A nanobody against ribosomal protein bS16

The target was bS16, a protein of the small ribosomal subunit, from an unclassified Elusimicrobiota bacterium. The site spanned several strands, adjoining loops and helices, and the end of the chain.

Target sequence: MAVAIKLKRIGKTLKPVYRVVVIHSKKRCQGAPIEELGHYNPSNKKDIFLNMERINHWIKIGAIVSDTVKGLIKKQTEVLKSI

Starting nanobody: QVKLQESGGGLVQPGGSLRLSCASSVPISRFYFMGWYRQAPGKQRELVAGILSDGTTLYADSVKGRFTISRDDAKNTVFLQMNSLTTEDTAVYYCNAREPRRYSTIVYWGQGTQVTVSS

The predicted pose of the binder on its target:
């Protein structure tokens, strides 16, 4: 069964925090993730954590990466340079 | 309580070398990133070099080819080998580490070590 790496919203406030998760690609947002791979806090723009070892593992075995997560992977270097 | 301790700074002539060390009071496997930042008088702090938990390294363009970051997990230490130093490398060098939590990242800084390059 195909799996996807995507963001999962935590809470319903105006200032959400996201987890980066791997989940079955056809599963609705309320399903349990297979693994948590990081977090992203848009309200604190420098708070991106990506567990690249585990993300690379899932990509190697065929996980589909959402466009939003692709963007975060690309931006991680920019965030570290701007601290 | 996590503590980062820098060492190895000092005075060196242009063209010389220094090796900085950053010792962590906890296993560095806890951090997804460790790195070195520097701040010269009157300038903003900038990334010099960093290393991610997957081994990926980052370097500022101004130091590529001259500086090398490495880690020794057994010693809980990250190193910065600095070669071919110029006066523009003069700054306080700070060790940084980032530790993940469920909702946030904890950022740790060392106290800094002065590097001065002058003839």

Numbering is sequential along each chain, not by an antibody scheme. Structures and outcomes alike were computed rather than measured, reflecting how a predictive model judged each interface.

At the start, the nanobody's CDR3 loop lay across target Ile10, His39, Asp47 and Phe49. CDR1 reached target Phe49 and Leu80, CDR2 met the helices, and framework residues gathered around target Leu80, Lys81 and Ile83. Every edit was made in the binder, on the best design so far, here called the parent sequence.

The mutant Tyr32→Asp + Leu52→Phe + Tyr103→Lys ranked far lower than the starting design. Binder Tyr32 had hydrogen-bonded to the backbone of target Ile48 and rested on Phe49, binder Tyr103 had covered target Ile10, and binder Leu52 had only grazed the surface. The mutant could not be placed reliably. Trading two aromatic rings for charges may have been costly, but no single edit could be blamed.

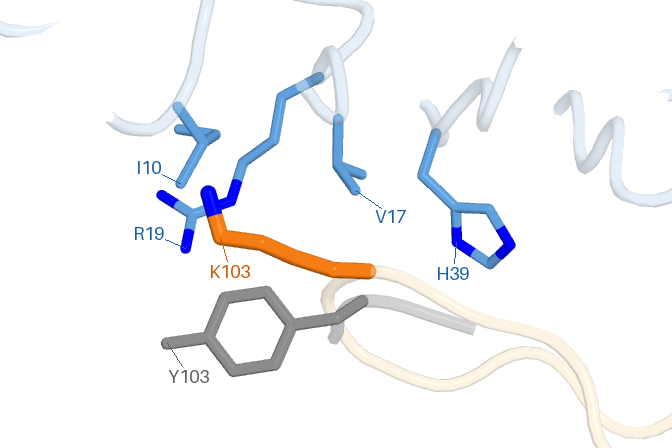
Tyr103→Lys is overlaid on the parent's pose near target Ile10, Val17, Arg19 and His39, with the old side chain gray, the new one orange and target residues blue. In every panel, a dashed line is a polar contact in that particular model; the text goes by what most predictions agree on, which may be fewer bonds.

With Arg98→Lys, predicted binding was weaker. This CDR3 arginine had hydrogen-bonded to the backbone of target Lys46 and touched Ile83, whereas lysine lay against target Leu80. Positive charge alone was apparently no substitute for arginine's reach and hydrogen-bonding head.

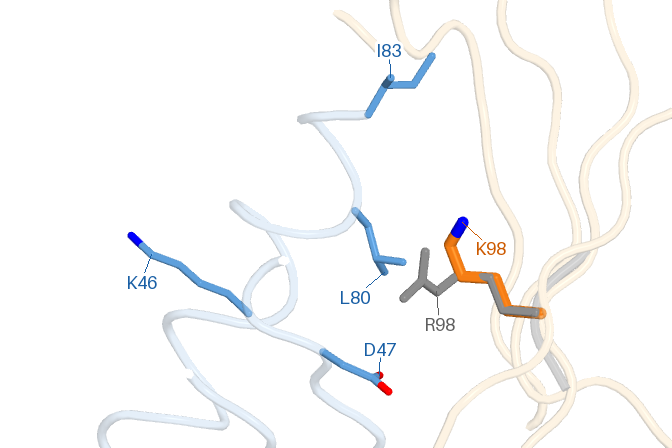
Arg98→Lys is shown with target Lys46, Asp47, Leu80 and Ile83.

Arg102→Asp, also in CDR3, ranked lower. It removed a positive charge from beside target Arg19, but the aspartate found no lasting partner. Binder Ser104 gained a hydrogen bond to target Asp47, while binder Arg101 lost its backbone bond to target His39. A negative charge here may have unsettled the loop.

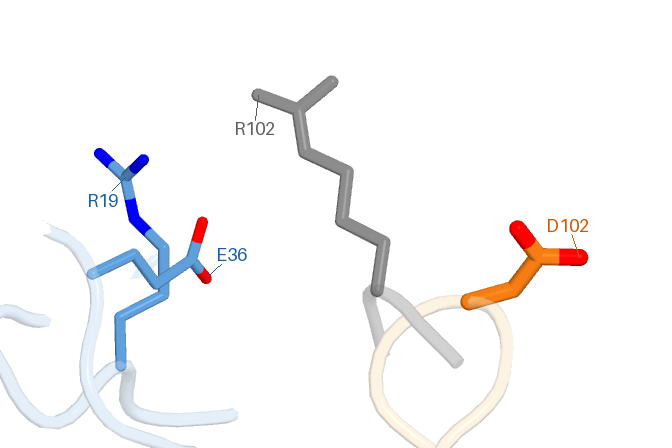
Arg102→Asp is shown near target Arg19 and Glu36.

Predicted binding was much weaker for Phe33→Leu + Ser53→Ala + Arg98→Ala. In the parent sequence, Phe33 had leaned on target Leu80, Ser53 had brushed target Glu53, and Arg98 had held target Lys46 and Ile83. No dependable complex emerged. Losing the arginine plausibly contributed, given the lysine result, though the edits were not separated.

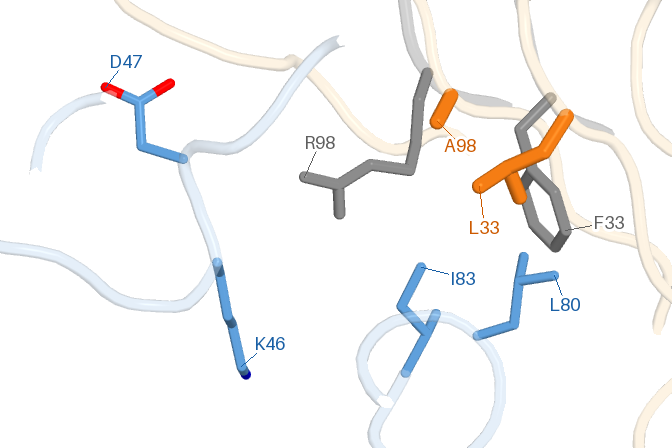
Phe33→Leu + Arg98→Ala is shown with target Lys46, Asp47, Leu80 and Ile83.

Thr105→Val ranked higher and became the parent sequence. Valine resembles threonine in shape but has a methyl in place of the hydroxyl. This CDR3 residue gave up side-chain hydrogen bonds to target His39 and Asp47, kept its backbone bond to Asp47, and settled against Asp47 and Ile48. Binder Tyr103 also reached target His39, and binder Arg102 no longer sat close to target Arg19. Nonpolar packing seemed worth more here than the hydroxyl's bonds, which must repay the cost of shedding water.

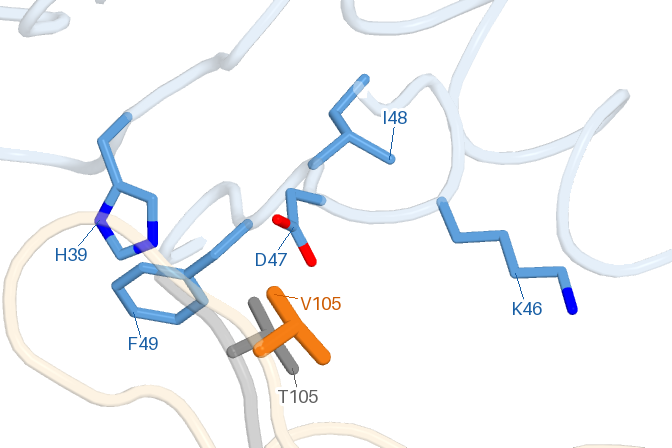
Thr105→Val is shown among target His39, Asp47, Ile48 and Phe49.

Tyr32→Gly + Leu52→Glu + Asp54→Ile ranked far below the new parent sequence. The edits removed the ring that lay on target Phe49, put a charge near target Gln76 and Leu80, and replaced an aspartate that touched target Met52 and Glu53 and hydrogen-bonded to Asn56. Any of these could have mattered, since the mutant's placement was too uncertain to interpret.

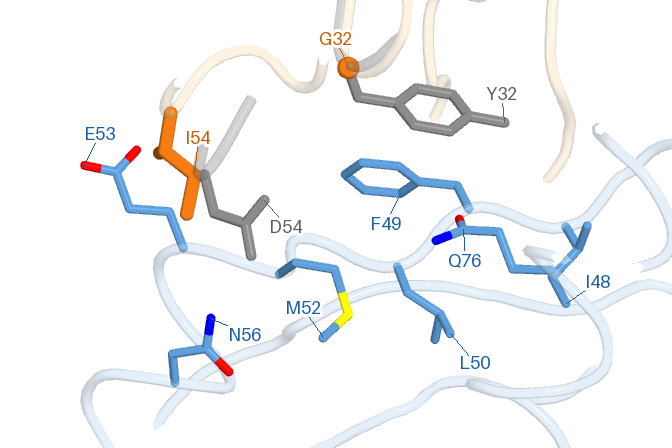
Tyr32→Gly + Asp54→Ile is overlaid on the parent's pose near target Ile48, Phe49, Met52, Glu53 and Asn56.

Phe33→Met, in CDR1, weakened predicted binding. Both side chains rested on target Leu80, so the contacts did not explain the difference. A rigid ring may suit that surface better than a flexible chain.

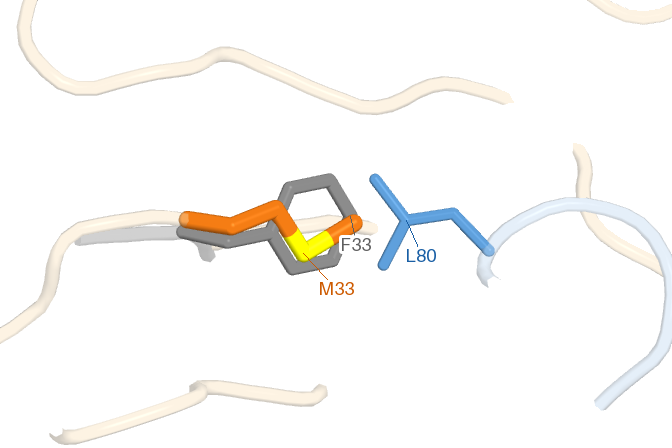
Phe33→Met is shown beside target Leu80.

Ser104→Thr left the ranking about the same and was not kept. Threonine preserved the backbone hydrogen bond to target His39 and added a bond to target Asp47, an extra polar contact that brought no evident benefit.

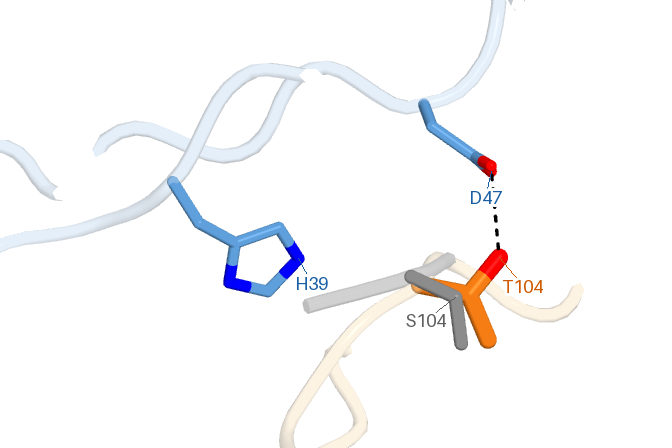
Ser104→Thr is shown with target His39 and Asp47.

With Ser53→Asn, predicted binding was stronger, and the edit was carried forward. The CDR2 serine had scarcely reached target Asn51 and Glu53. Asparagine hydrogen-bonded to target Asn51 and to the backbone of Met52 and Glu53. Its longer side chain, with an amide that both donates and accepts hydrogen bonds, probably bridged a gap that serine could not.

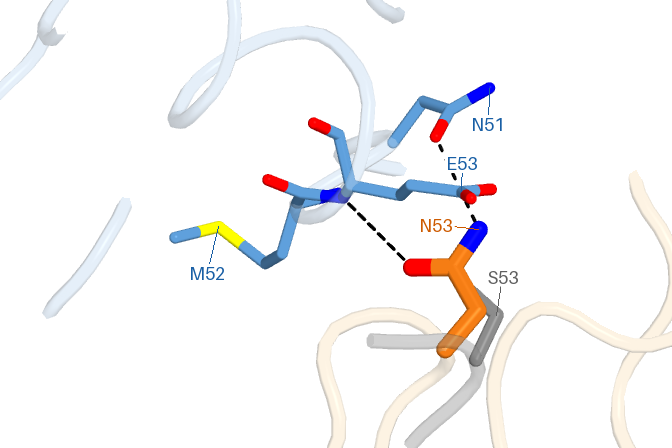
Ser53→Asn is shown with target Asn51, Met52 and Glu53.

Pro100→Leu ranked far lower. The proline had sat against target Phe49, and the mutant had no trustworthy bound position. Since leucine is also nonpolar, proline's compact shape or its restraint on the CDR3 backbone was probably what mattered.

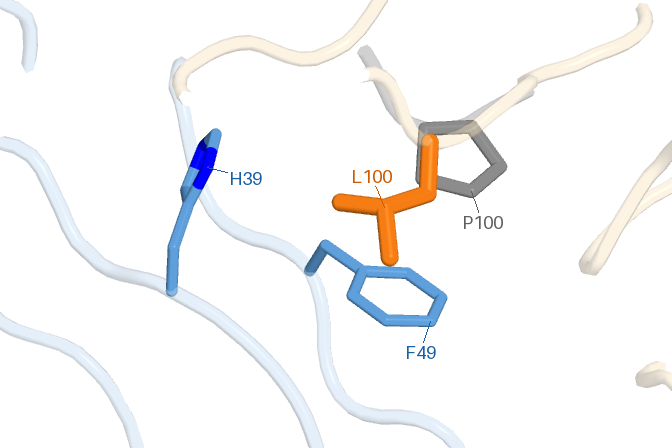
Pro100→Leu is shown near target His39 and Phe49.

Arg102→Gln made little difference to predicted binding, and the parent sequence stayed as it was. Neither residue kept a steady hold on the target, suggesting that this position needed no positive charge, even though aspartate had fared poorly.

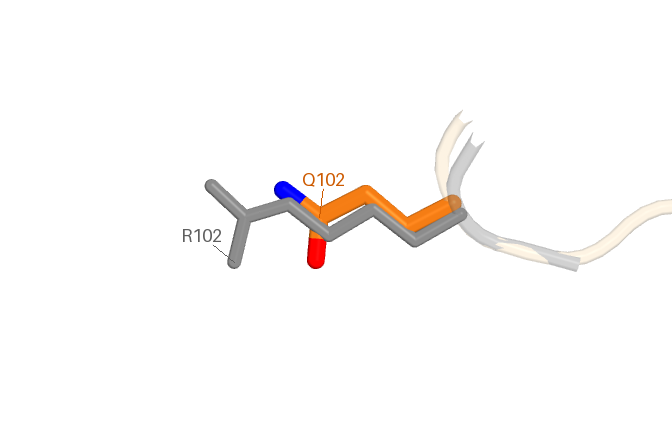
Arg102→Gln is shown with no target residue close enough to draw.

The combination Phe33→Tyr + Asp54→Tyr + Tyr103→Phe ranked much lower. Binder Tyr33 still met target Leu80. Binder Tyr54 stayed against target Met52 and Glu53 but lacked the bond to Asn56, and binder Phe103 kept target Ile10, Val17 and Arg19 but lost His39. Binder Asn53 also lost its bonds to target Asn51 and Glu53, and binder Val105 lost a contact with target Phe49. Disruption of CDR2 was a plausible cause, though not an isolated one.

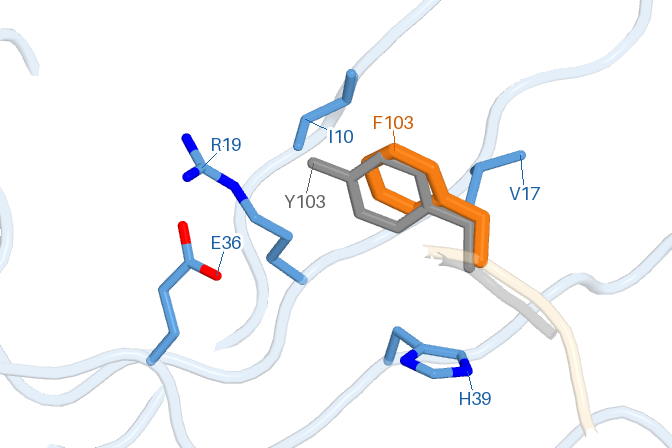
Tyr103→Phe is shown among target Ile10, Val17, Arg19 and His39.

Asp54→Leu alone made predicted binding far weaker. Leucine touched target Glu53 but neither packed against Met52 nor bonded to Asn56. Again, binder Asn53 lost its bond to the target Glu53 backbone, and binder Val105 parted from target Phe49. The small, polar aspartate appeared to help seat its neighbours as well as make its own contacts.

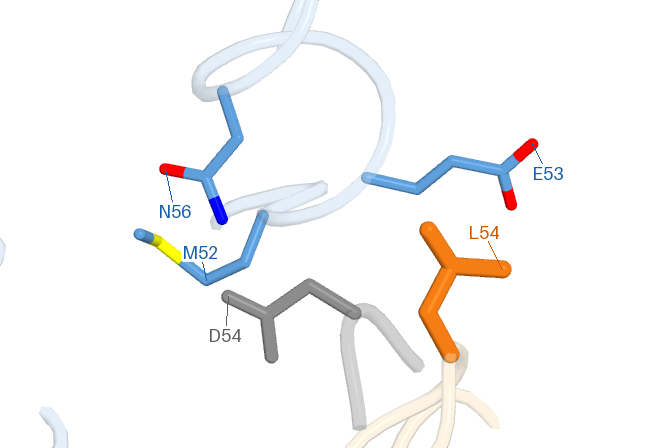
Asp54→Leu is shown with target Met52, Glu53 and Asn56.

Pro100→Trp fell far below the parent sequence. Tryptophan spread over target Arg19, His39 and Phe49, and binder Tyr32 picked up target Gln76. However, binder Arg101 and Ser104 lost their backbone bonds to target His39, and binder Tyr103 left target Ile10. The bulky ring seemed to gain its contacts at the expense of the loop's fit.

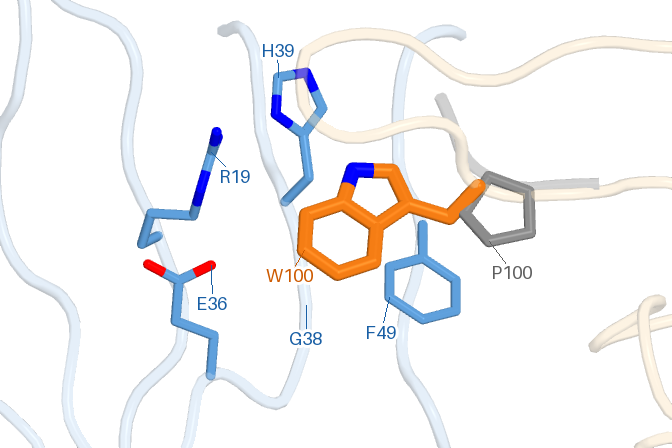
Pro100→Trp is shown among target Arg19, Glu36, His39 and Phe49.

For Arg98→Thr, predicted binding was much weaker. In this parent sequence the arginine lay against target Leu80, and the mutant could not be positioned with confidence. As with lysine, the result suggested a need for arginine's length and shape.

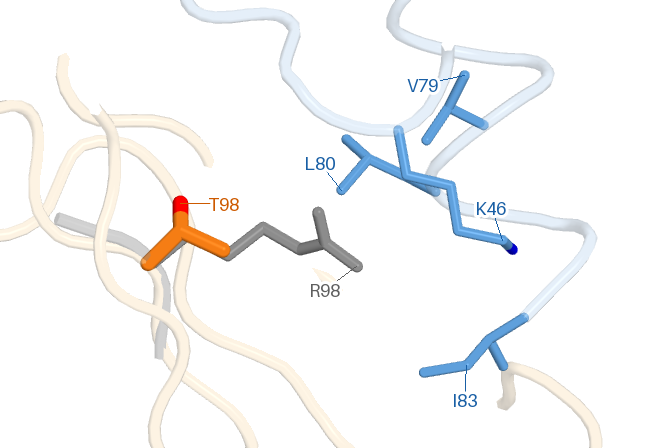
Arg98→Thr is overlaid on the parent's pose near target Lys46, Val79, Leu80 and Ile83.

Phe33→Tyr + Arg102→Gln + Val107→Gly ranked higher and became the parent sequence. Binder Tyr33 kept a ring on target Leu80, while Gln102 and Gly107 had no persistent target contact. Framework Arg45 gained a hydrogen bond to the backbone of target Ile83, and binder Arg98 came off target Leu80. The glutamine had been neutral alone, but neither the contacts nor the other mutants showed which edit, or combination, brought the gain.

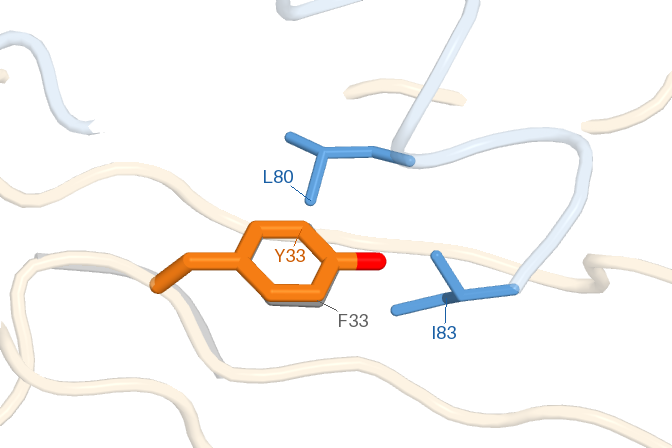
Phe33→Tyr is shown with target Leu80 and Ile83.

Arg101→His + Ser104→Thr + Val105→Leu gave weaker predicted binding. Binder positions 101 and 104 lost their backbone bonds to target His39, and Leu105 kept contact with target Phe49 but lost Asp47 and Ile48. Binder Tyr32 and Arg98 also lost their bonds to the target backbone, although Arg98 gained contact with target Ile83. Because the threonine had been tolerated in an earlier parent, the histidine or the larger leucine may have displaced the loop.

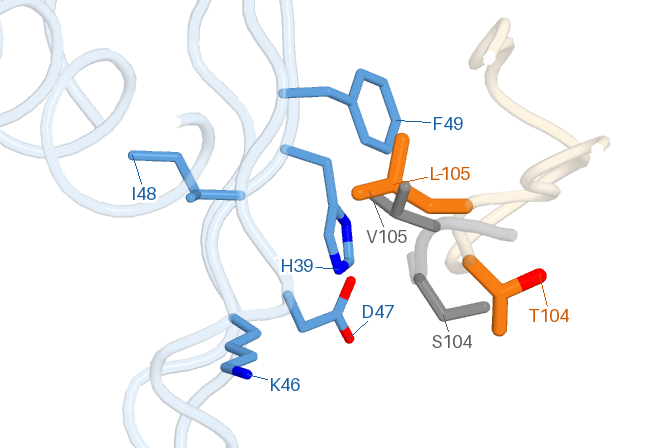
Ser104→Thr + Val105→Leu is shown with target His39, Asp47, Ile48 and Phe49.

The best design overall carried Phe33→Tyr + Ser53→Asn + Arg102→Gln + Thr105→Val + Val107→Gly. It ranked far higher than the start, and its interface was predicted with confidence.

Final nanobody: QVKLQESGGGLVQPGGSLRLSCASSVPISRFYYMGWYRQAPGKQRELVAGILNDGTTLYADSVKGRFTISRDDAKNTVFLQMNSLTTEDTAVYYCNAREPRQYSVIGYWGQGTQVTVSS

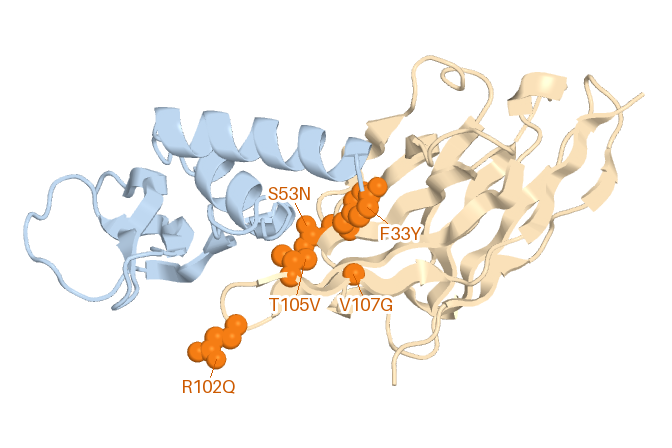
The whole final complex is shown with the target pale blue, the binder pale orange and the side chains that differ from the start as orange spheres.

Against this target, the predictions favored a CDR3 whose backbone, at positions 101, 104 and 105, hydrogen-bonded to target His39 and Asp47. That fit went with proline at 100 against target Phe49, a small nonpolar valine at 105, and arginine at 98 reaching the target Lys46 backbone. In CDR2 they favored short polar side chains, with Asn53 and Asp54 engaging target Asn51, Met52, Glu53 and Asn56. An aromatic ring at binder position 33 suited target Leu80. Binder Tyr32 and Tyr103 covered target Phe49 and the Ile10 patch respectively, although neither was edited alone, and the unedited framework held the target's chain end. The predictions disfavored larger residues at binder position 100, hydrophobic replacements at 54, shorter side chains at 98, a negative charge at 102, and new contacts gained at the cost of CDR3's backbone hydrogen bonds.